# Side-chain swaps in a nanobody against a HicB-like antitoxin

The site on this target, a HicB-like antitoxin domain-containing protein from Pseudomonadota, posed a mixed chemical problem. Small and hydrophobic residues on its strands lay beside a helix and several acidic side chains, so a binder had to cover nonpolar surface without stranding polar groups away from water.

Target sequence: MKYLIAIDPGTDDTAFGVVVPDLPGCFSAGDTVEEAIDNAHEAAKLWLETVIDDGGTVPSASPFSALQIKDDYKGWIWAVINVDLSDYPTKQSAY

Starting nanobody: EVQLLESGGGEVQPGGSLRLSCAASGFTLSSYFMSWYRQAPGKQREWVSTILFSGHTLYAESVKGRFTISRDNAKNTLYLQMSSLRAEDTAVYYCARQPSRGGLDFLAGNAVWGQGTLVTVKP

The two are predicted to dock like this:
Amino acid sequence: MKYLIAIDPGTDDTAFGVVVPDLPGCFSAGDTVEEAIDNAHEAAKLWLETVIDDGGTVPSASPFSALQIKDDYKGWIWAVINVDLSDYPTKQSAY
Amino acid sequence: EVQLLESGGGEVQPGGSLRLSCAASGFTLSSYFMSWYRQAPGKQREWVSTILFSGHTLYAESVKGRFTISRDNAKNTLYLQMSSLRAEDTAVYYCARQPSRGGLDFLAGNAVWGQGTLVTVKP
Repeated sequence: MKYLIAIDPGTDDTAFGVVVPDLPGCFSAGDTVEEAIDNAHEAAKLWLETVIDDGGTVPSASPFSALQIKDDYKGWIWAVINVDLSDYPTKQSAY
Repeated sequence: EVQLLESGGGEVQPGGSLRLSCAASGFTLSSYFMSWYRQAPGKQREWVSTILFSGHTLYAESVKGRFTISRDNAKNTLYLQMSSLRAEDTAVYYCARQPSRGGLDFLAGNAVWGQGTLVTVKP
């Protein structure tokens, strides 16, 4: 499943902050942009695994055009992460 | 020791306002993403708002334009100003410390949570 992420570059002295707009409450950070993206991938994976464990529905990814119009992310860096849940233990794995 | 103590909850009429506070101890509040979550009876915990390191603020669509997150770094305190309250805003409100850097400790029981403060919007 692919999701867009928005990366807050902050200032020279701050870490990068990451928001996954389609996964409410999914955040990460990193000291470099590469670290921030890697951490966002792990955060999104864990967020989605929690939803699956709770019996919820995995959110659909929004198209970039729907996200780019939001003032919240003006001047931020956009990237795409691919979250692979095929390794995640399911209830059939548990028995 | 790290603690988060919420206050300011109570009963309010529809259209009313409340200001929630979250006093932080044991860490510097501005070194973390700080969030408000809420949980209504019988529902899953729902993200409400976050303030990032830079001071940038984000809101769930259901509260955008009605709620304002802020922090006072001198008092090490996080706030949520709520206005135009509706019955669907009735919930226990929690503040949460998100990961500092590169951390995955926010997700599913890894974040630091307060005890919560109840907000009731009368029907």

Every structure and outcome here was computed, and none was measured in an assay. Numbering is sequential along each chain and follows no antibody scheme. Each mutant was made from the current lead, initially the starting nanobody.

## T50D/G102A/F106T

Binder T50 in CDR2 rested on target F27. In CDR3, G102 grazed target A29 and N39, and F106 grazed target G25. When T50D/G102A/F106T was introduced, predicted binding weakened, and the mutant was dropped.

T106 reached target L46, but binder H56 and L107 lost packing on target D72 and W47, respectively. D50 stayed against target F27, where shielding a carboxylate from water may have been costly.

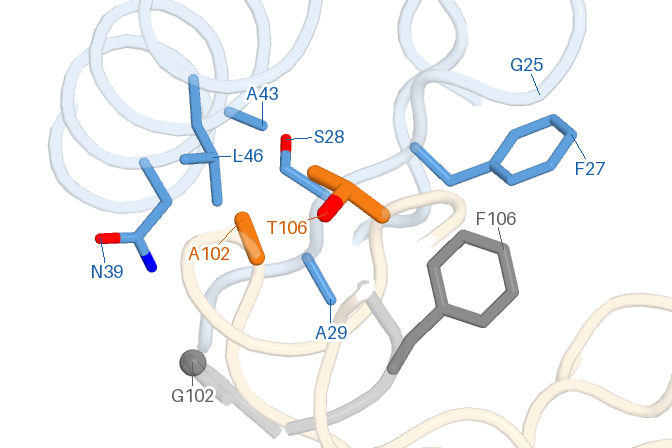
G102A and F106T near target A29, N39 and L46, with the old binder laid onto the new pose, old side chains gray, new ones orange and target residues blue. In every panel, a dashed line is a polar contact in that particular model; the text goes by what most predictions agree on, which may be fewer bonds.

## G103P/L104F

In CDR3, G103 only brushed target N39, while L104 lay against target E42. After G103P/L104F, predicted affinity was higher, and this mutant became the current lead.

P103 met the target helix at N39, E42 and A43. F104 lay along target strand residues F27, S28 and A29 and made a backbone hydrogen bond with F27. Proline's rigidity and the flat phenyl ring may together have seated the loop between helix and strand.

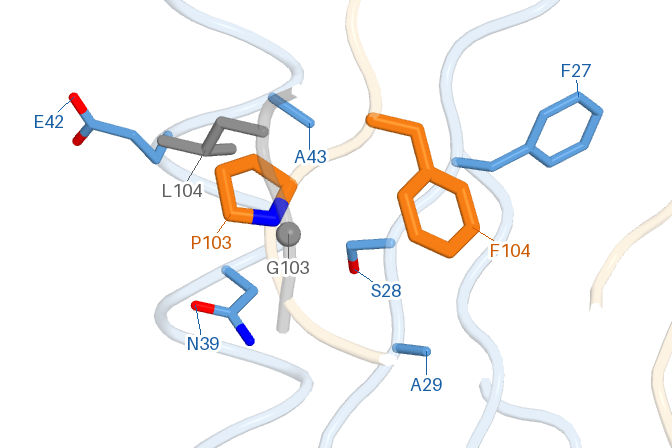
L104F and G103P with target F27, S28, A29, N39, E42 and A43.

## F53L/L107I

F53 in CDR2 covered target A15 and A29, and L107 in CDR3 just reached target T50. With the current lead as the baseline, F53L/L107I kept predicted affinity about level and was not retained.

L53 shifted to target T14, I107 settled on target T50, and binder F33 exchanged target F27 for A29. The gains and losses perhaps cancelled.

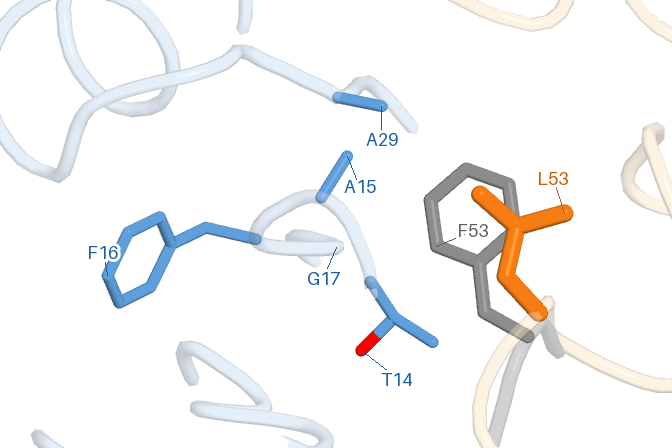
F53L beside target T14, A15 and A29.

## T50M/H56K/G102M

Binder T50 touched target F27. H56 in CDR2 lay against target D72 and W76 and hydrogen-bonded to the D72 backbone, while G102 shared a backbone hydrogen bond with target A29. When T50M/H56K/G102M went in, modelled binding weakened sharply, and the lead stood.

The mutant could not be placed reliably on the target, leaving no contacts to interpret. The long side chains may have crowded the interface.

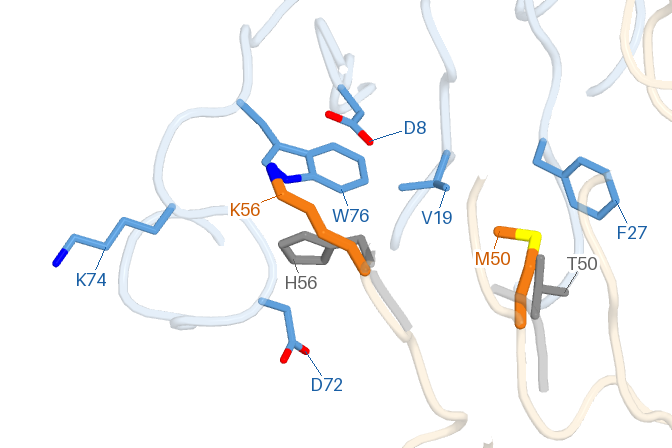
H56K and T50M with target F27, D72 and W76.

## L58F/F106G

L58 in CDR2 contacted target V19, F27, D72 and Y73, and F106 now leaned on target W47 and T50. After L58F/F106G, computed affinity was higher, and both swaps were carried forward.

F58 kept the leucine's partners and added target W76, while binder L52 gained target F27. G106 made little contact, but binder L107 closed onto target T50. The phenyl ring plausibly filled the aromatic patch better, although removing bulk at 106 could also have helped.

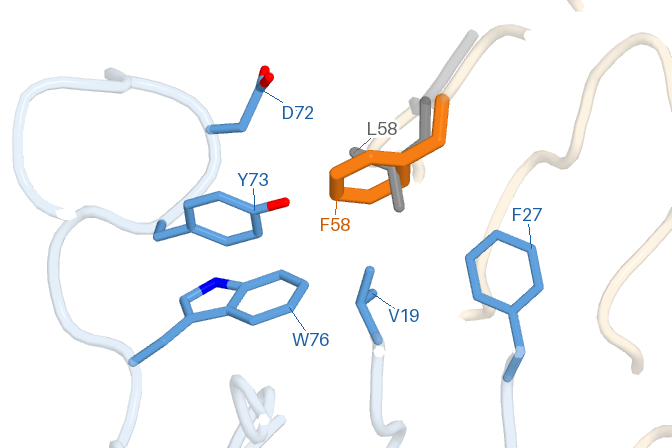
L58F among target V19, F27, D72, Y73 and W76.

## G102I/F104S

Binder G102 and F104 paired through their backbones with target A29 and F27, and F104 covered target F27 through A29. Relative to the current lead, G102I/F104S lowered predicted affinity and was discarded.

S104 preserved the backbone bond but lost the packing, and I102 had no lasting contact. Serine was probably too small to cover the strand, and branched isoleucine may have disfavored the shape that glycine allowed.

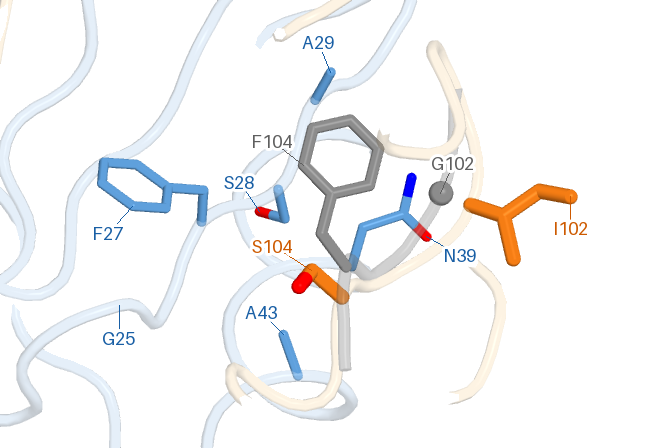
F104S and G102I near target F27, S28 and A29.

## S100G/P103G/F104L

In CDR3, S100 skimmed target A29, P103 sat on the target helix, and F104 lay along the strand. When S100G/P103G/F104L was introduced, predicted binding weakened, so the lead was unchanged.

The binder shifted. G103 hydrogen-bonded through its backbone to target N39, but L104 only grazed that residue, and the backbone bonds to target F27 and A29 disappeared. This fitted the idea that the earlier pair of swaps, here reversed, had organized the loop.

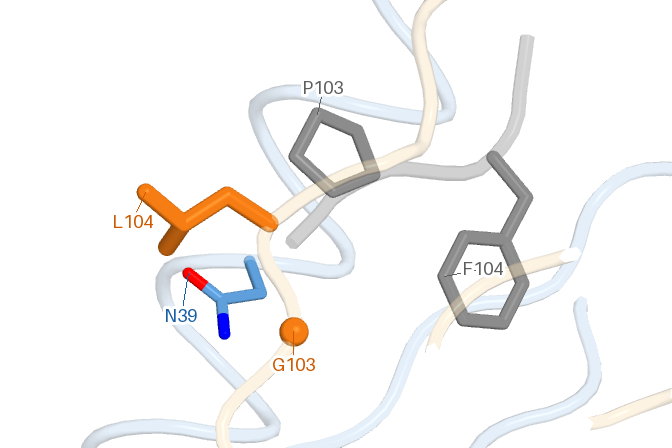
P103G and F104L near target N39, with the old binder laid onto the new pose.

## L52R/G102P

L52 in CDR2 nestled against target F27 and W76, and G102 bonded to the backbone of target A29. After L52R/G102P, expected affinity was far lower, and neither swap was kept.

In a shifted pose, R52 formed a salt bridge with target D8 but left the aromatic residues, and binder S54 lost its bond to D8. P102, which has no amide hydrogen, moved to target N39 and E42, while binder S100 took over pairing with A29. The new polar contacts apparently could not repay the disruption.

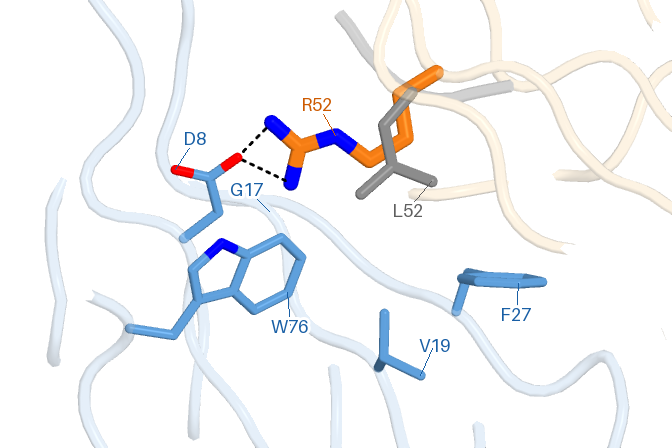
L52R with target D8, F27 and W76.

## F58Y/P103V

Binder F58 occupied the patch around target V19 and Y73, and P103 touched target N39, E42 and A43. Against the current lead, F58Y/P103V lowered computed affinity and was set aside.

Y58 retained only target V19 and F27, and V103 lost target N39. The added hydroxyl may have fitted the patch poorly, though its effect could not be separated from valine's.

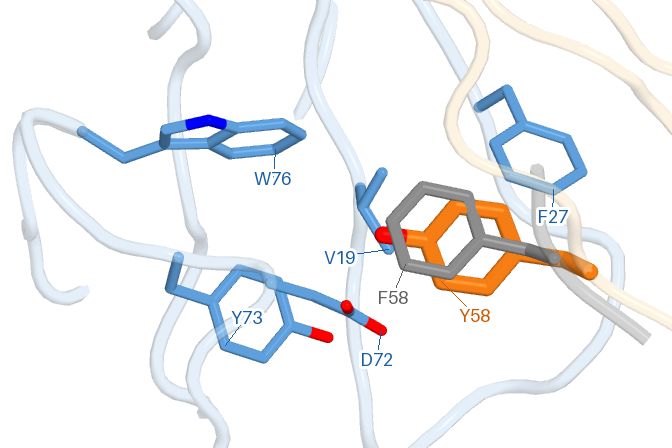
F58Y among target V19, F27, D72, Y73 and W76.

## T50W/F104W

Binder T50 and F104 both contacted target F27, with F104 extending over S28 and A29. When T50W/F104W was introduced, predicted binding weakened greatly, and the lead stayed.

W104 reproduced the phenylalanine's contacts and W50 added target G25, but binder framework residue W47 lost target F27. Crowding was possible, though the contacts alone did not explain so large a drop.

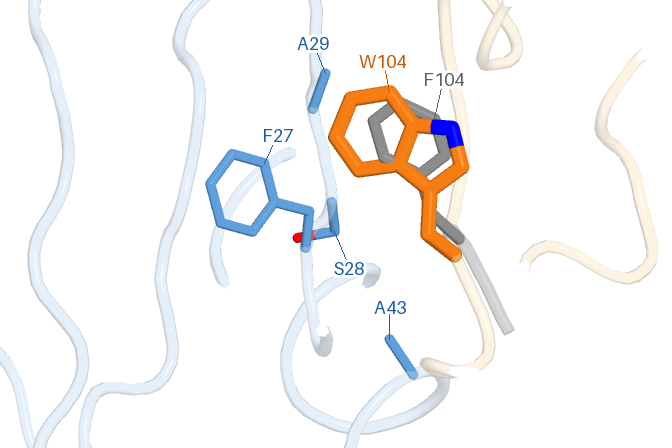
F104W beside target F27, S28, A29 and A43.

## T57A/R101Y

T57 in CDR2 hardly touched target D72. R101 in CDR3 stretched across target A15, A29 and G30 to a salt bridge with D31. After T57A/R101Y, modelled affinity was lower, and the mutant was dropped.

Y101 still lay on target G30 and D31, and A57 had no stable partner. Losing the charge pair and part of arginine's packing seemed the likeliest cause.

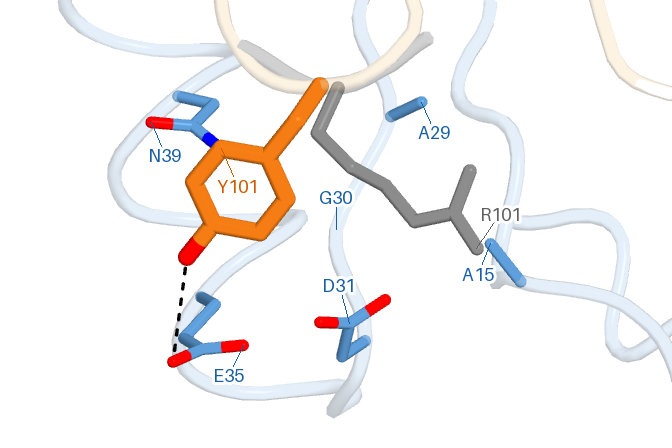
R101Y near target A15, A29, G30 and D31.

## L52H/H56M

Binder L52 touched target F27 and W76, and H56 now rested on W76 alone. Compared with the current lead, L52H/H56M lowered predicted affinity steeply and was not kept.

H52 left target F27 and hydrogen-bonded to target D8, which lost its bond with binder S54. M56 spread over target D72, Y73 and W76, while binder F58 lost D72. Like arginine, histidine at 52 may have competed with S54 while giving up nonpolar packing.

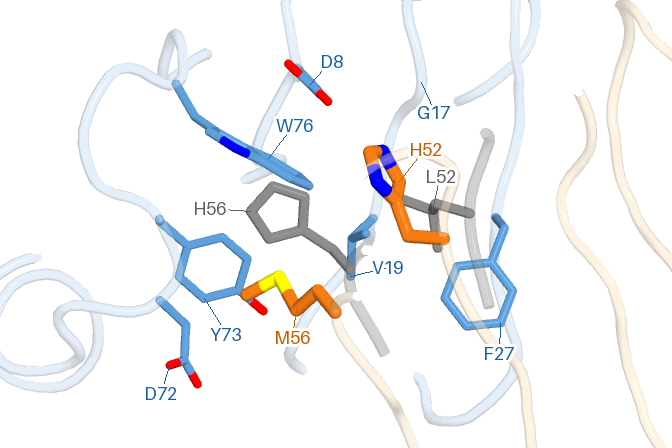
L52H and H56M with target D8, F27, D72, Y73 and W76.

## G102L/P103A

Binder G102 held the backbone of target A29, and P103 lay against the target helix. When G102L/P103A went in, computed binding weakened, leaving the lead in place.

L102 merely brushed target N39, A103 made no persistent contact, and the loop lost its backbone bonds to target A29 and F27. Strand pairing thus appeared sensitive to the local shape of CDR3.

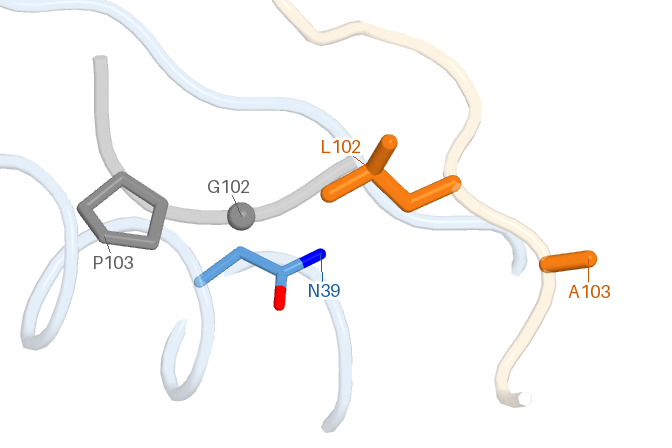
P103A and G102L near target N39, with the old binder laid onto the new pose.

## H56N/P103S/D105P

Binder H56 touched target W76, P103 touched target N39, E42 and A43, and D105 in CDR3 lay on target L46. After H56N/P103S/D105P, predicted affinity was higher, and this mutant became the current lead.

N56 kept target W76. S103 stayed against the helix, hydrogen-bonding to target E42 and the backbone of N39, and P105 covered target A43, L46 and W47. Proline probably suited that hydrophobic surface better than aspartate and may have replaced the stiffness given up at 103, but no swap was tested alone.

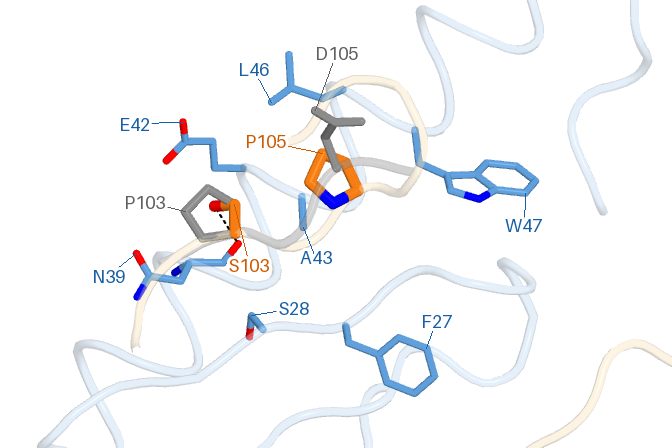
P103S and D105P with target N39, E42, A43, L46 and W47.

## F58Y/S103T/F104N

Binder F58 filled the target's aromatic patch, S103 bonded to its helix, and F104 paired with its strand. With the current lead as the baseline, F58Y/S103T/F104N greatly lowered expected affinity and was discarded.

Y58 again lacked contact with target D72 and W76. T103 only skimmed target N39, N104 had no steady partner, and binder G102 lost its bond to target A29. Loosening CDR2 and CDR3 together could account for the size of the loss.

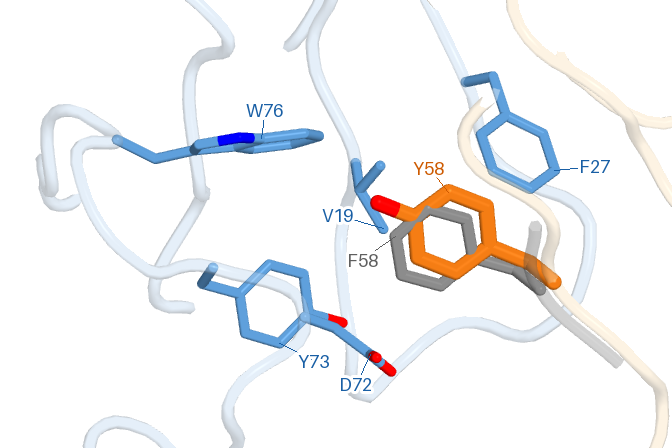
F58Y with target V19, F27, D72, Y73 and W76.

## S54Y/G102S

S54 in CDR2 hydrogen-bonded to target D8, and G102 to the backbone of target A29. When S54Y/G102S was introduced, predicted binding weakened severely, and the lead stood.

Y54 lay on target D8, G10 and T14 and bonded to T14 and the A15 backbone. However, the original bonds at both positions vanished, S102 only grazed target D31 and E35, and binder S103 lost much of its hold on the helix. Tyrosine's added contacts apparently did not offset a disturbed CDR3.

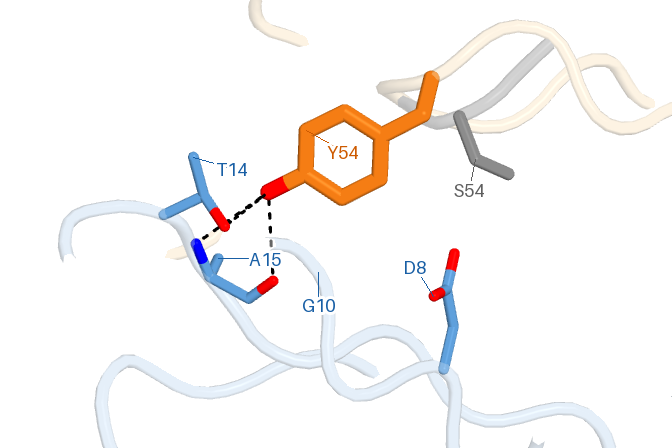
S54Y beside target D8, G10, T14 and A15.

## F58W/R101L/S103D

Binder F58 sat in the aromatic patch, R101 paired with target D31, and S103 bonded to target N39 and E42. After F58W/R101L/S103D, computed affinity was much lower, and the mutant was dropped.

W58 missed target W76, L101 and D103 had no lasting contacts, and the backbone pairing with the target strand was lost. Removing a positive charge and adding a negative one near target D31 and E42 probably pushed CDR3 away.

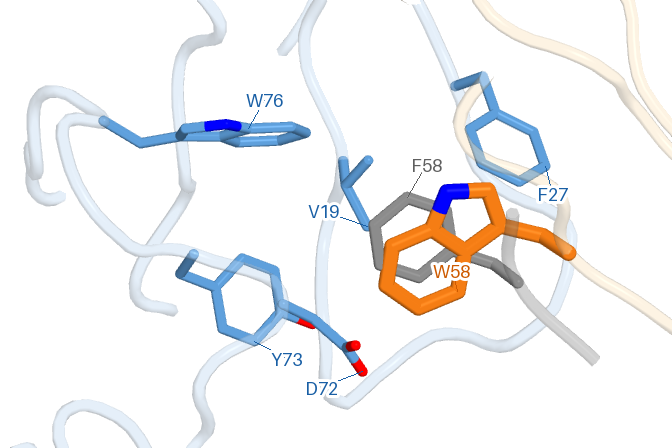
F58W among target V19, F27, D72, Y73 and W76.

## What the target wanted from a binder

The best design overall carried H56N/L58F/G103S/L104F/D105P/F106G. It was predicted to bind far better than the starting nanobody, with a confidently modelled interface.

Best sequence: EVQLLESGGGEVQPGGSLRLSCAASGFTLSSYFMSWYRQAPGKQREWVSTILFSGNTFYAESVKGRFTISRDNAKNTLYLQMSSLRAEDTAVYYCARQPSRGSFPGLAGNAVWGQGTLVTVKP

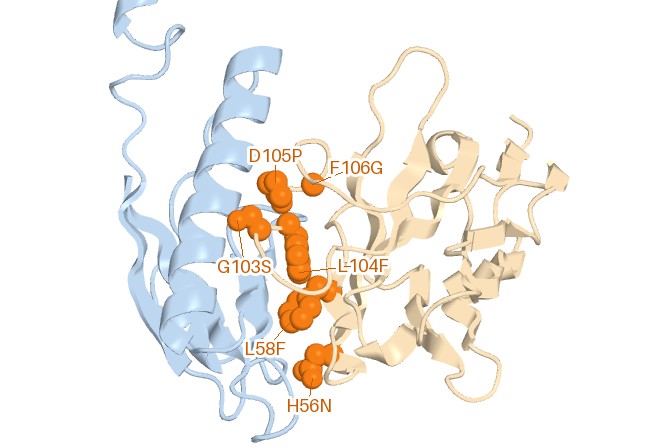
The whole final complex, with the target pale blue, the binder pale orange and side chains that differ from the start as orange spheres.

The predictions favored a CDR3 that engaged strand and helix together. On the strand side, binder R101 supplied a positive charge for target D31, G102 paired with the A29 backbone, and F104 combined backbone pairing with aromatic cover of F27 through A29. On the helix side, small polar S103 bonded to target N39 and E42, and nonpolar P105 covered target A43, L46 and W47.

They also favored a largely hydrophobic cluster around target F27, built from binder F33, W47, T50, L52 and F58, with F58 reaching target W76 and the S54 hydroxyl serving target D8.

Predicted binding fell in mutants that replaced binder G102, R101 or F104, or put bulk or charge at 50, polar residues at 52, tyrosine at 54, or larger rings at 58. Because swaps always came in groups, these preferences remained inferences. Overall, the predictions favored preserving the backbone pairing and close fit over adding contacts with ever larger side chains.